# Design review: a nanobody against FliL

This site on the flagellar protein FliL, from Chromobacteriaceae, poses a problem of mixed chemistry. A helix carrying both hydrophobic and charged side chains lies beside a strand, and a binder must cover the greasy parts without leaving buried polar groups unpaired.

Target sequence: MQQKPKKKHEGPPIFEKMDTFVVNLAGNDGSLLQIDMQAELGDEEAKKKFADYAPKVRSAVILLLSSKTAAEVSTAEGKVKLKAQVKQIINEAMDAGEEPVVESVLFTSFIIQKQ

Starting nanobody: QVQLVESGGGSVQAGGSLRLSCAASGNISSIETVGWFRQAPGKEREGVAALTWNGGSTYYADSVKGRFTVSLDNAKNTVYLQMNSLKPEDTALYYCAAFIVQVIGGGKRINLVDYWGQGTQVTVSA

Backbone model:
């Protein structure tokens, strides 16, 4: 049985760098998370929407990151879960429907540092 | 540099309302975002709502959408969390936090520092 092919975005994937996040982690142990990430977007329309929603997206991600403890995000499993949560919260902040506007999130730097 | 003082917590019956206040003082011009967080006994801290200081954009966790509203009074430098239709599961210690953006070399923006209030208790009885 032949499945109907999904329409895919044409051209190379678009990755938009986000400004660095530096947040104090929960748990009151003095830990800081410094994280760089990029959002994968499907086309130029998605890129424009991402730019238009940038302040709301940034506030949403800060809210999420500041709720995490170092223990939660130090493991490979914790990082996979966090990546999924970041993708979800960004799409919610952008009022995305059932089709996500941000298709994936990449962590390009992930540093936990005690002060 | 930035000081935050929460107030307005208390005890209410389910279905009731409370308004929390977060009064900011000090170097408030550097604030990018104010967030409300809560922590119930034995649970992890969770983000509830956020507001951008200079744009007024808001974000809400799914658990509170439609019931809670965050707002800013610029004249008083005070962020409010209006909590309506309260449920027993909203019982928690509520905190506000201010997130400061600093511009460093090359025009890069980072959230270098955050400041937290002392917390105000909200208790919702069945």
């Amino acid at each position: 049985m032949q499945q109907k092919p999904k329409k895919k975005h044409e051209g190379p994937p678009i990755f938009e760098k986000m400004d660095t996040f530096v947040v104090n982690l929960a748990g009151n142990d003095g830990s800081l998370l410094q994280i760089d990430m990029q959002a994968e977007l499907g086309d130029e329309e998605a890129k424009k929407k991402f730019a238009d929603y940038a302040p709301k997206v940034r506030s949403a991600v800060i809210l999420l990151l500041s709720s995490k403890t170092a223990a939660e995000v130090s493991t490979a499993e914790g990082k996979v879960k966090l990546k999924a949560q970041v993708k979800q919260i960004i799409n919610e902040a952008m009022d995305a429907g059932e089709e996500p506007v941000v298709e994936s999130v990449l962590f390009t730097s992930f540093i936990i540092q005690k002060q | 540099q930035v000081q935050l003082v929460e107030s307005g917590g208390g005890s209410v019956q389910a279905g009731g309302s409370l308004r929390l206040s977060c009064a900011a003082s000090g170097n408030i011009s550097s604030i990018e975002t104010v967030g409300w967080f809560r922590q119930a006994p034995g649970k992890e801290r969770e983000g509830v709502a956020a507001l951008t200081w200079n744009g007024g954009s808001t974000y809400y966790a799914d658990s509170v959408k439609g019931r809670f509203t965050v707002s800013l009074d610029n004249a008083k430098n005070t962020v409010y969390l209006q909590m309506n239709s309260l449920k027993p599961e909203d019982t928690a210690l509520y905190y506000c936090a201010a997130f400061i953006v600093q511009v460093i070399g090359g025009g890069k923006r980072i959230n270098l520092v955050d400041y937290w209030g002392q917390g105000t208790q909200v208790t919702v009885s069945a």

All structures were computed, and every effect came from comparing predicted interfaces, with nothing measured. Residues are numbered sequentially along each chain, not by an antibody scheme, and all edits were to the binder.

## 1. Y59→R and D114→E

The predicted outcome of Y59→R with D114→E was a loss of engagement. In CDR2, Y59 had covered the target's A60, L63, I89 and A93 and hydrogen-bonded to its E92. In CDR3, D114 had hydrogen-bonded to target N24. The candidate could not be placed reliably, so neither edit could be singled out, and the starting design remained the running best.

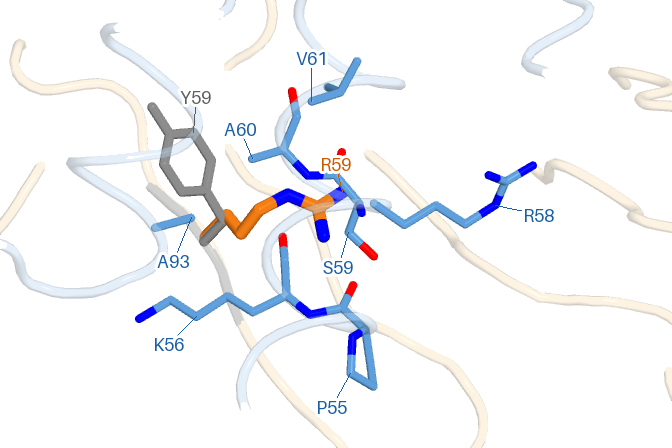
Y59→R laid onto the earlier pose near target K56, A60 and A93, with the old side chain gray, the new one orange and target residues blue. Throughout, dashed lines are the polar contacts of just the one model drawn; the discussion ignores those that don't recur across predictions.

## 2. N111→G and L112→V

What N111→G and L112→V did was boost predicted binding. In CDR3, N111 had hydrogen-bonded to target R58 and rested against I62, whereas glycine only grazed target V22. Its neighbour V112, however, reached target I62 and made a backbone hydrogen bond with V22, which leucine had merely brushed. The pair may have let the loop settle along the target's strand, and this candidate became the running best.

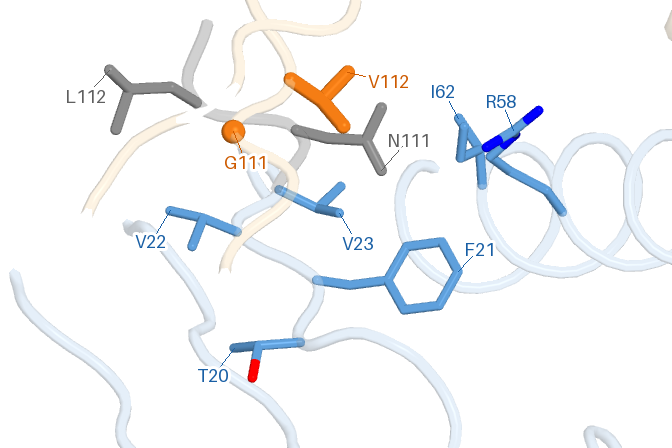
N111→G and L112→V beside target V22, R58 and I62.

## 3. E32→W and A50→Y

When E32→W and A50→Y were introduced, the modelled complex was far weaker. E32 in CDR1 had formed a salt bridge with target R58, which tryptophan cannot do. A50 in CDR2 had sat against target L63, where tyrosine may have lacked room. With no dependable pose, both explanations remained conjecture, and the edits were dropped.

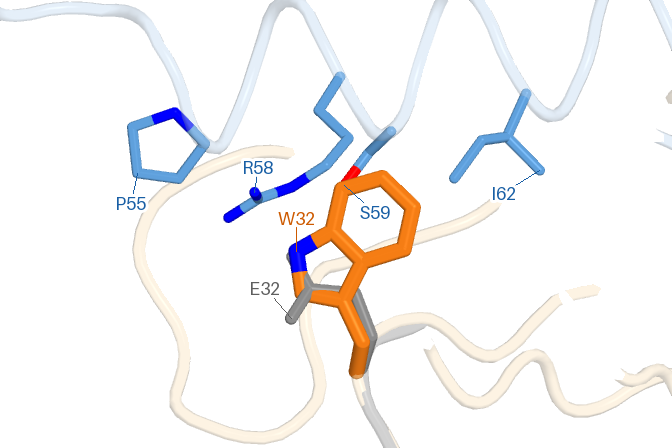
E32→W laid onto the earlier pose, near target P55, R58, S59 and I62.

## 4. T52→R and D114→E

For predicted engagement, the result of T52→R with D114→E was a large loss. T52 in CDR2 had lightly touched target P55 and S59, while D114 had bonded to target N24. No trustworthy pose emerged, and neither edit was kept. D114→E had now featured in two losses, though never alone, so its own cost was unknown.

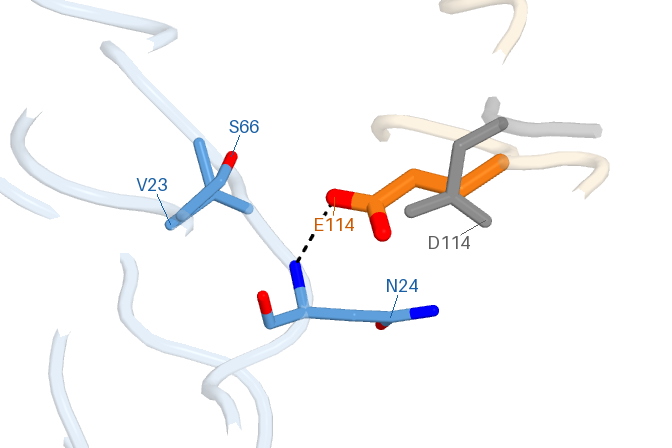
D114→E beside target V23, N24 and S66.

## 5. S57→K and R109→H

Together, S57→K and R109→H sharply reduced predicted binding. S57 in CDR2 had lain against target K56, so a lysine there may have met charge repulsion. R109 in CDR3 had leaned on target T20. The candidate had no reliable placement, and the running best stood.

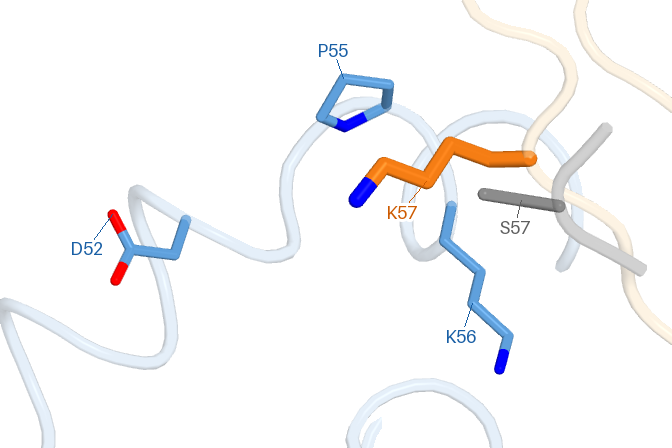
S57→K near target D52, P55 and K56.

## 6. R109→H

With R109→H alone, the computed complex was weaker. Arginine's contact with target T20 gave way to an uncertain pose, suggesting that its reach or positive charge mattered beside the strand. The loss was smaller than in the previous candidate, so S57→K had probably added a cost of its own. Histidine was not kept.

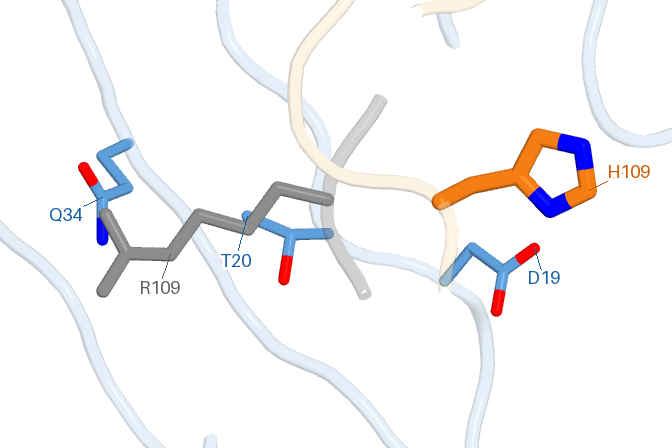
R109→H beside target D19, T20 and Q34.

## 7. G111→I

The outcome of G111→I was an improvement in predicted engagement. Where glycine had scarcely met target V22, isoleucine nestled against the target's F21, R58 and I62, and its backbone hydrogen-bonded with those of T20 and V22. The side chain apparently filled the space between strand and helix, and its β-branched shape suits an extended backbone.

Binder Y59 lost contact with target I89, F99 with target S66, and D114 gave up its hydrogen bond to target N24. The candidate still became the running best.

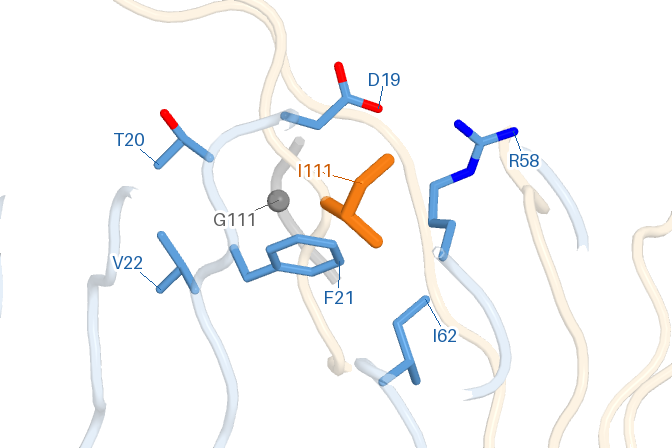
G111→I among target T20, F21, V22, R58 and I62.

## 8. F99→M, I111→V and V112→P

What F99→M, I111→V and V112→P did was cut predicted binding severely. These CDR3 positions had met both helix and strand, with F99 on target I62 and the other two along target V22. Valine shortens the side chain at 111, and proline has no backbone NH to donate, so strand pairing may have suffered. There was no credible pose to check this against, and all three were discarded.

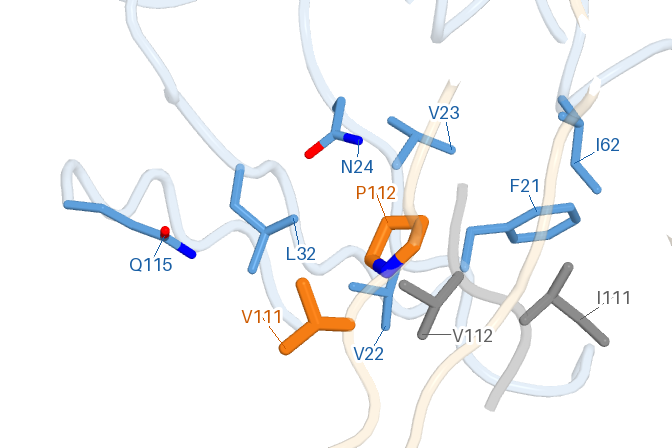
V112→P and I111→V near target F21, V22 and I62.

## 9. G35→I and I110→R

Once G35→I and I110→R were introduced, the predicted complex was tighter. G35 in CDR1 had hardly reached target L63, whereas isoleucine lay against both I62 and L63. In CDR3, R110 kept the contact with target T20, added V22 and hydrogen-bonded to Q34.

Elsewhere, binder E44 bonded to the backbone of target G27, and Y59 engaged target I89 and E92, although both Y59 and binder F37 left target L63. Better coverage of either helix or strand could explain the gain, and both edits were carried forward.

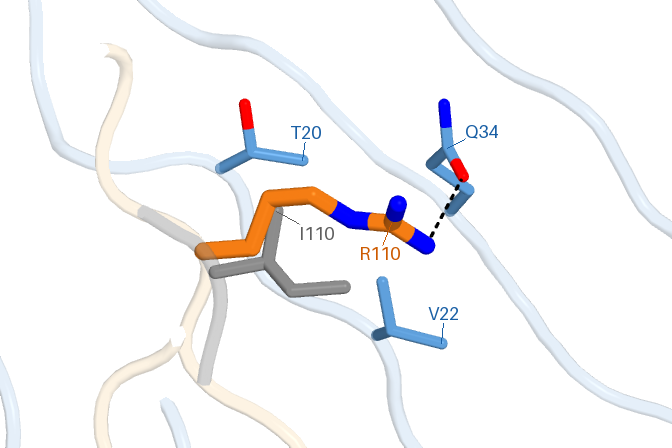
I110→R beside target T20, V22 and Q34.

## 10. S30→N, F99→Y and V112→L

The modelled result of S30→N, F99→Y and V112→L was better engagement. Tyrosine preserved the contact with target I62 and added a hydrogen bond to S66. Position 112 stayed on target V22, position 30 in CDR1 had no consistent contact before or after, and binder R110 lost its bond to target Q34. The new hydroxyl was a plausible contributor, but its effect was not isolated. All three edits entered the running best.

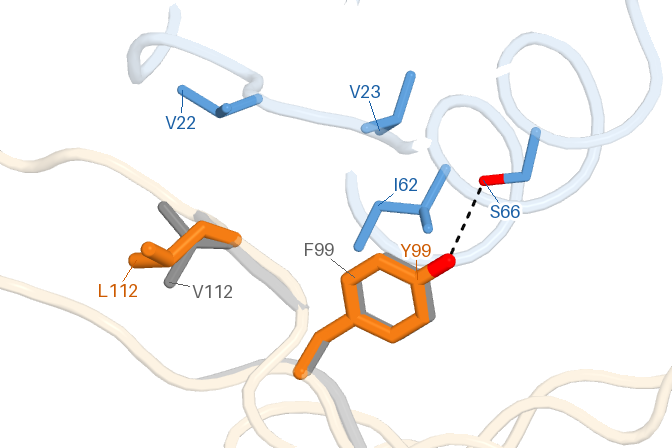
F99→Y and V112→L near target V22, I62 and S66.

## 11. Y99→T and R109→D

Y99→T with R109→D greatly reduced expected binding. In the running best, R109 had a salt bridge to target D19 and a backbone bond with T20, despite lying near the target's positive R58. Aspartate would probably repel D19, while threonine might fall short of target I62 and S66, which tyrosine had reached. The pose was unresolved, and both edits were dropped.

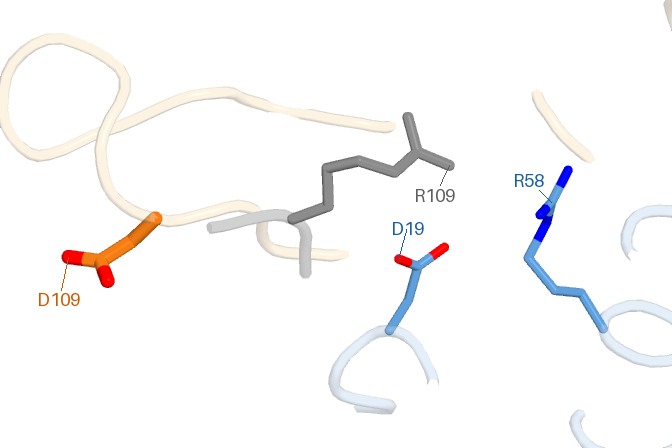
R109→D laid onto the earlier pose, near target D19 and R58.

## 12. Y59→K

When Y59→K was introduced, the predicted complex was about as tight as before. Lysine turned the hydrogen bond with target E92 into a salt bridge, kept target A60 and I89, and exchanged A93 for L63. Binder D62 also no longer sat close to the like-charged E92. These gains may only have offset the loss of the ring, and the running best kept tyrosine.

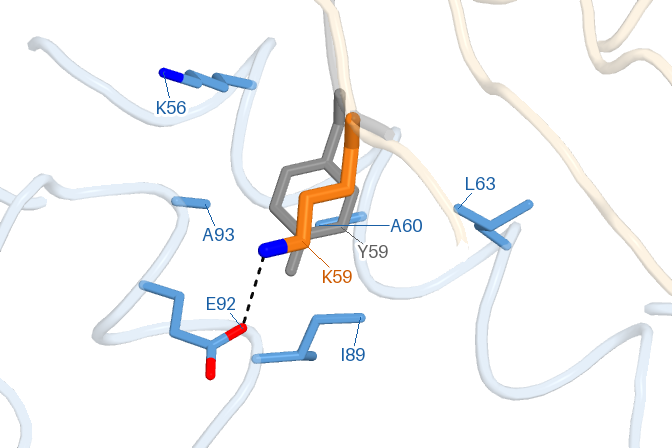
Y59→K among target A60, L63, I89, E92 and A93.

## 13. L51→T, R109→L and I111→V

The outcome of L51→T, R109→L and I111→V was a large loss of predicted engagement. Position 51 in CDR2 only skimmed target S59 either way. L109 lost the salt bridge to target D19 and the backbone bond with T20. V111 merely rested on target V22, without isoleucine's backbone bonds or wider contacts, and binder T52 lost hydrogen bonds to target P55 and S59. Unpairing from the strand seemed the likeliest cause, and no edit was retained.

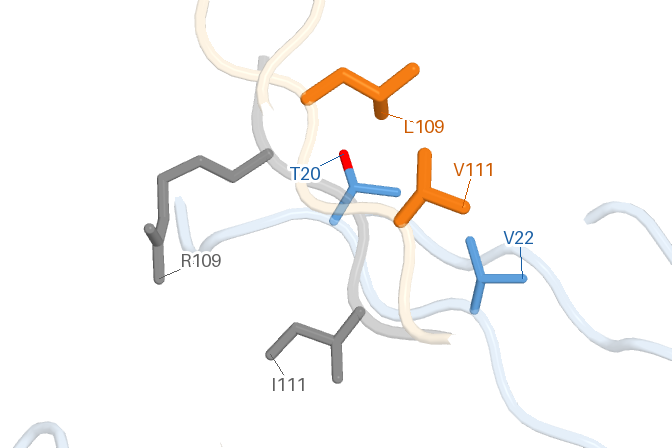
I111→V and R109→L near target T20 and V22, with the old binder laid onto the new pose.

## 14. I35→L and Y99→W

What I35→L and Y99→W did was lower computed binding steeply. Leucine held the same target residues as isoleucine, I62 and L63. Tryptophan kept target I62 and reached V23, but gave up the hydrogen bond to S66. Binder F37 regained target L63, while A50 left target S59 and T52 lost its hydrogen bonds. The larger ring may have shifted the binder on the helix. The running best was unchanged.

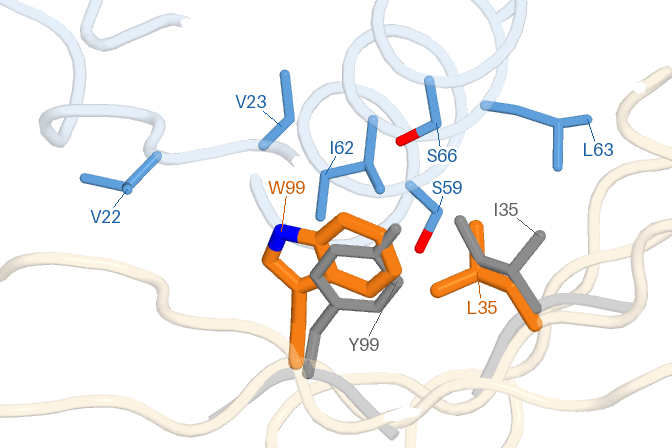
Y99→W and I35→L near target V23, I62, L63 and S66.

## 15. I35→L and Y99→L

With I35→L and Y99→L, the modelled complex was tighter. L35 again covered target I62 and L63, while L99 lay against target R58 and I62 with no bond to S66. Binder F37 regained target L63, R45 bonded to the backbone of target L25, and Y59 met target K56, although binder T33 and A50 left target S59.

This candidate differed from the previous one only at 99, so leucine clearly outperformed tryptophan there, perhaps through a better steric fit. Both edits joined the running best.

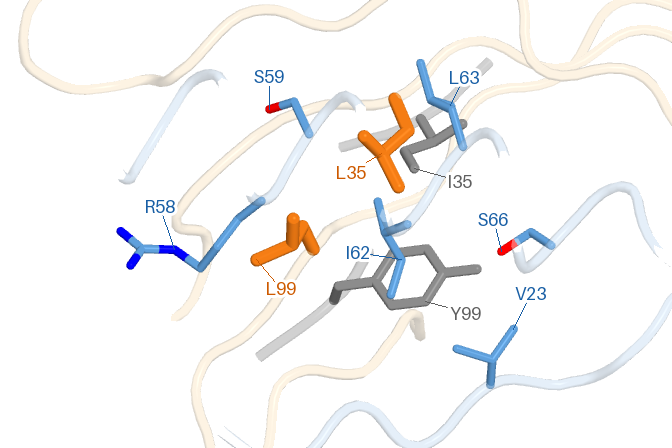
Y99→L and I35→L near target R58, I62, L63 and S66.

## 16. S57→D and V113→L

The predicted result of S57→D with V113→L was a large loss of engagement. Aspartate formed no salt bridge with target K56, which serine had grazed, and only brushed target P55. In CDR3, L113 kept target I62 and added V23 and a backbone bond with V22. However, binder G47 lost its backbone hydrogen bond to target S67, and L99 left target R58. These mixed changes did not explain the size of the loss, and neither edit was kept.

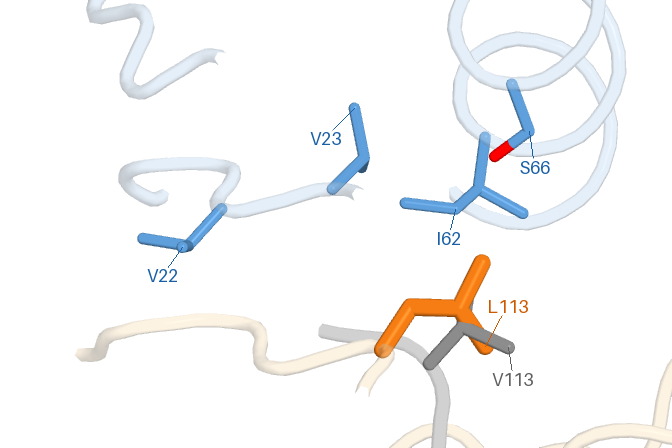
V113→L near target V22, V23, I62 and S66.

## The final design

Candidate 15 was the best overall, with a confidently modelled interface and far better predicted binding than the start. Its net edits were S30→N, G35→L, F99→L, I110→R and N111→I.

Final sequence: QVQLVESGGGSVQAGGSLRLSCAASGNISNIETVLWFRQAPGKEREGVAALTWNGGSTYYADSVKGRFTVSLDNAKNTVYLQMNSLKPEDTALYYCAALIVQVIGGGKRRILVDYWGQGTQVTVSA

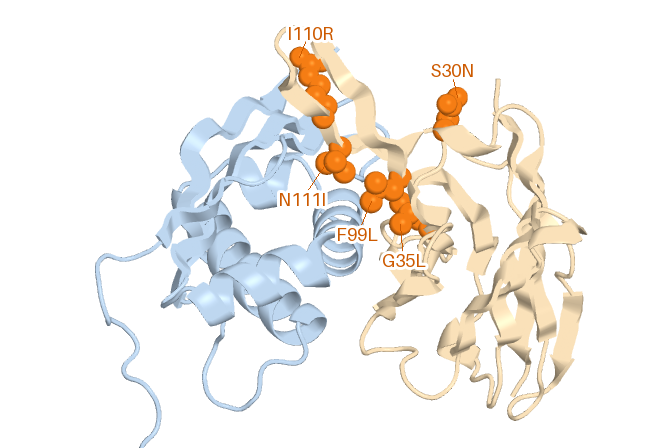
The final complex, with the target pale blue, the binder pale orange and the side chains that differ from the start as orange spheres.

## What this target wants

The predictions favored a CDR3 paired backbone to backbone with target T20 and V22. Isoleucine at binder 111, reaching target F21 and R58, and arginine at 109, opposite target D19, each had support from a single edit. Binder R110 and L112 covered target V22.

On the helix, the predictions favored medium-sized hydrophobic side chains around target I62 and L63, supplied by binder L35, L99 and V113. Binder E32 paired with target R58, and position 59 accepted tyrosine or lysine. Framework residues F37, E44, R45 and G47 also made contacts but were never varied.

The predictions argued against replacing R109 or placing tryptophan at 99. Valine at 111, proline at 112, a charge at 57, glutamate at 114 and bulky residues at 32, 50 or 52 also warrant caution, although each lost only in combination with other edits.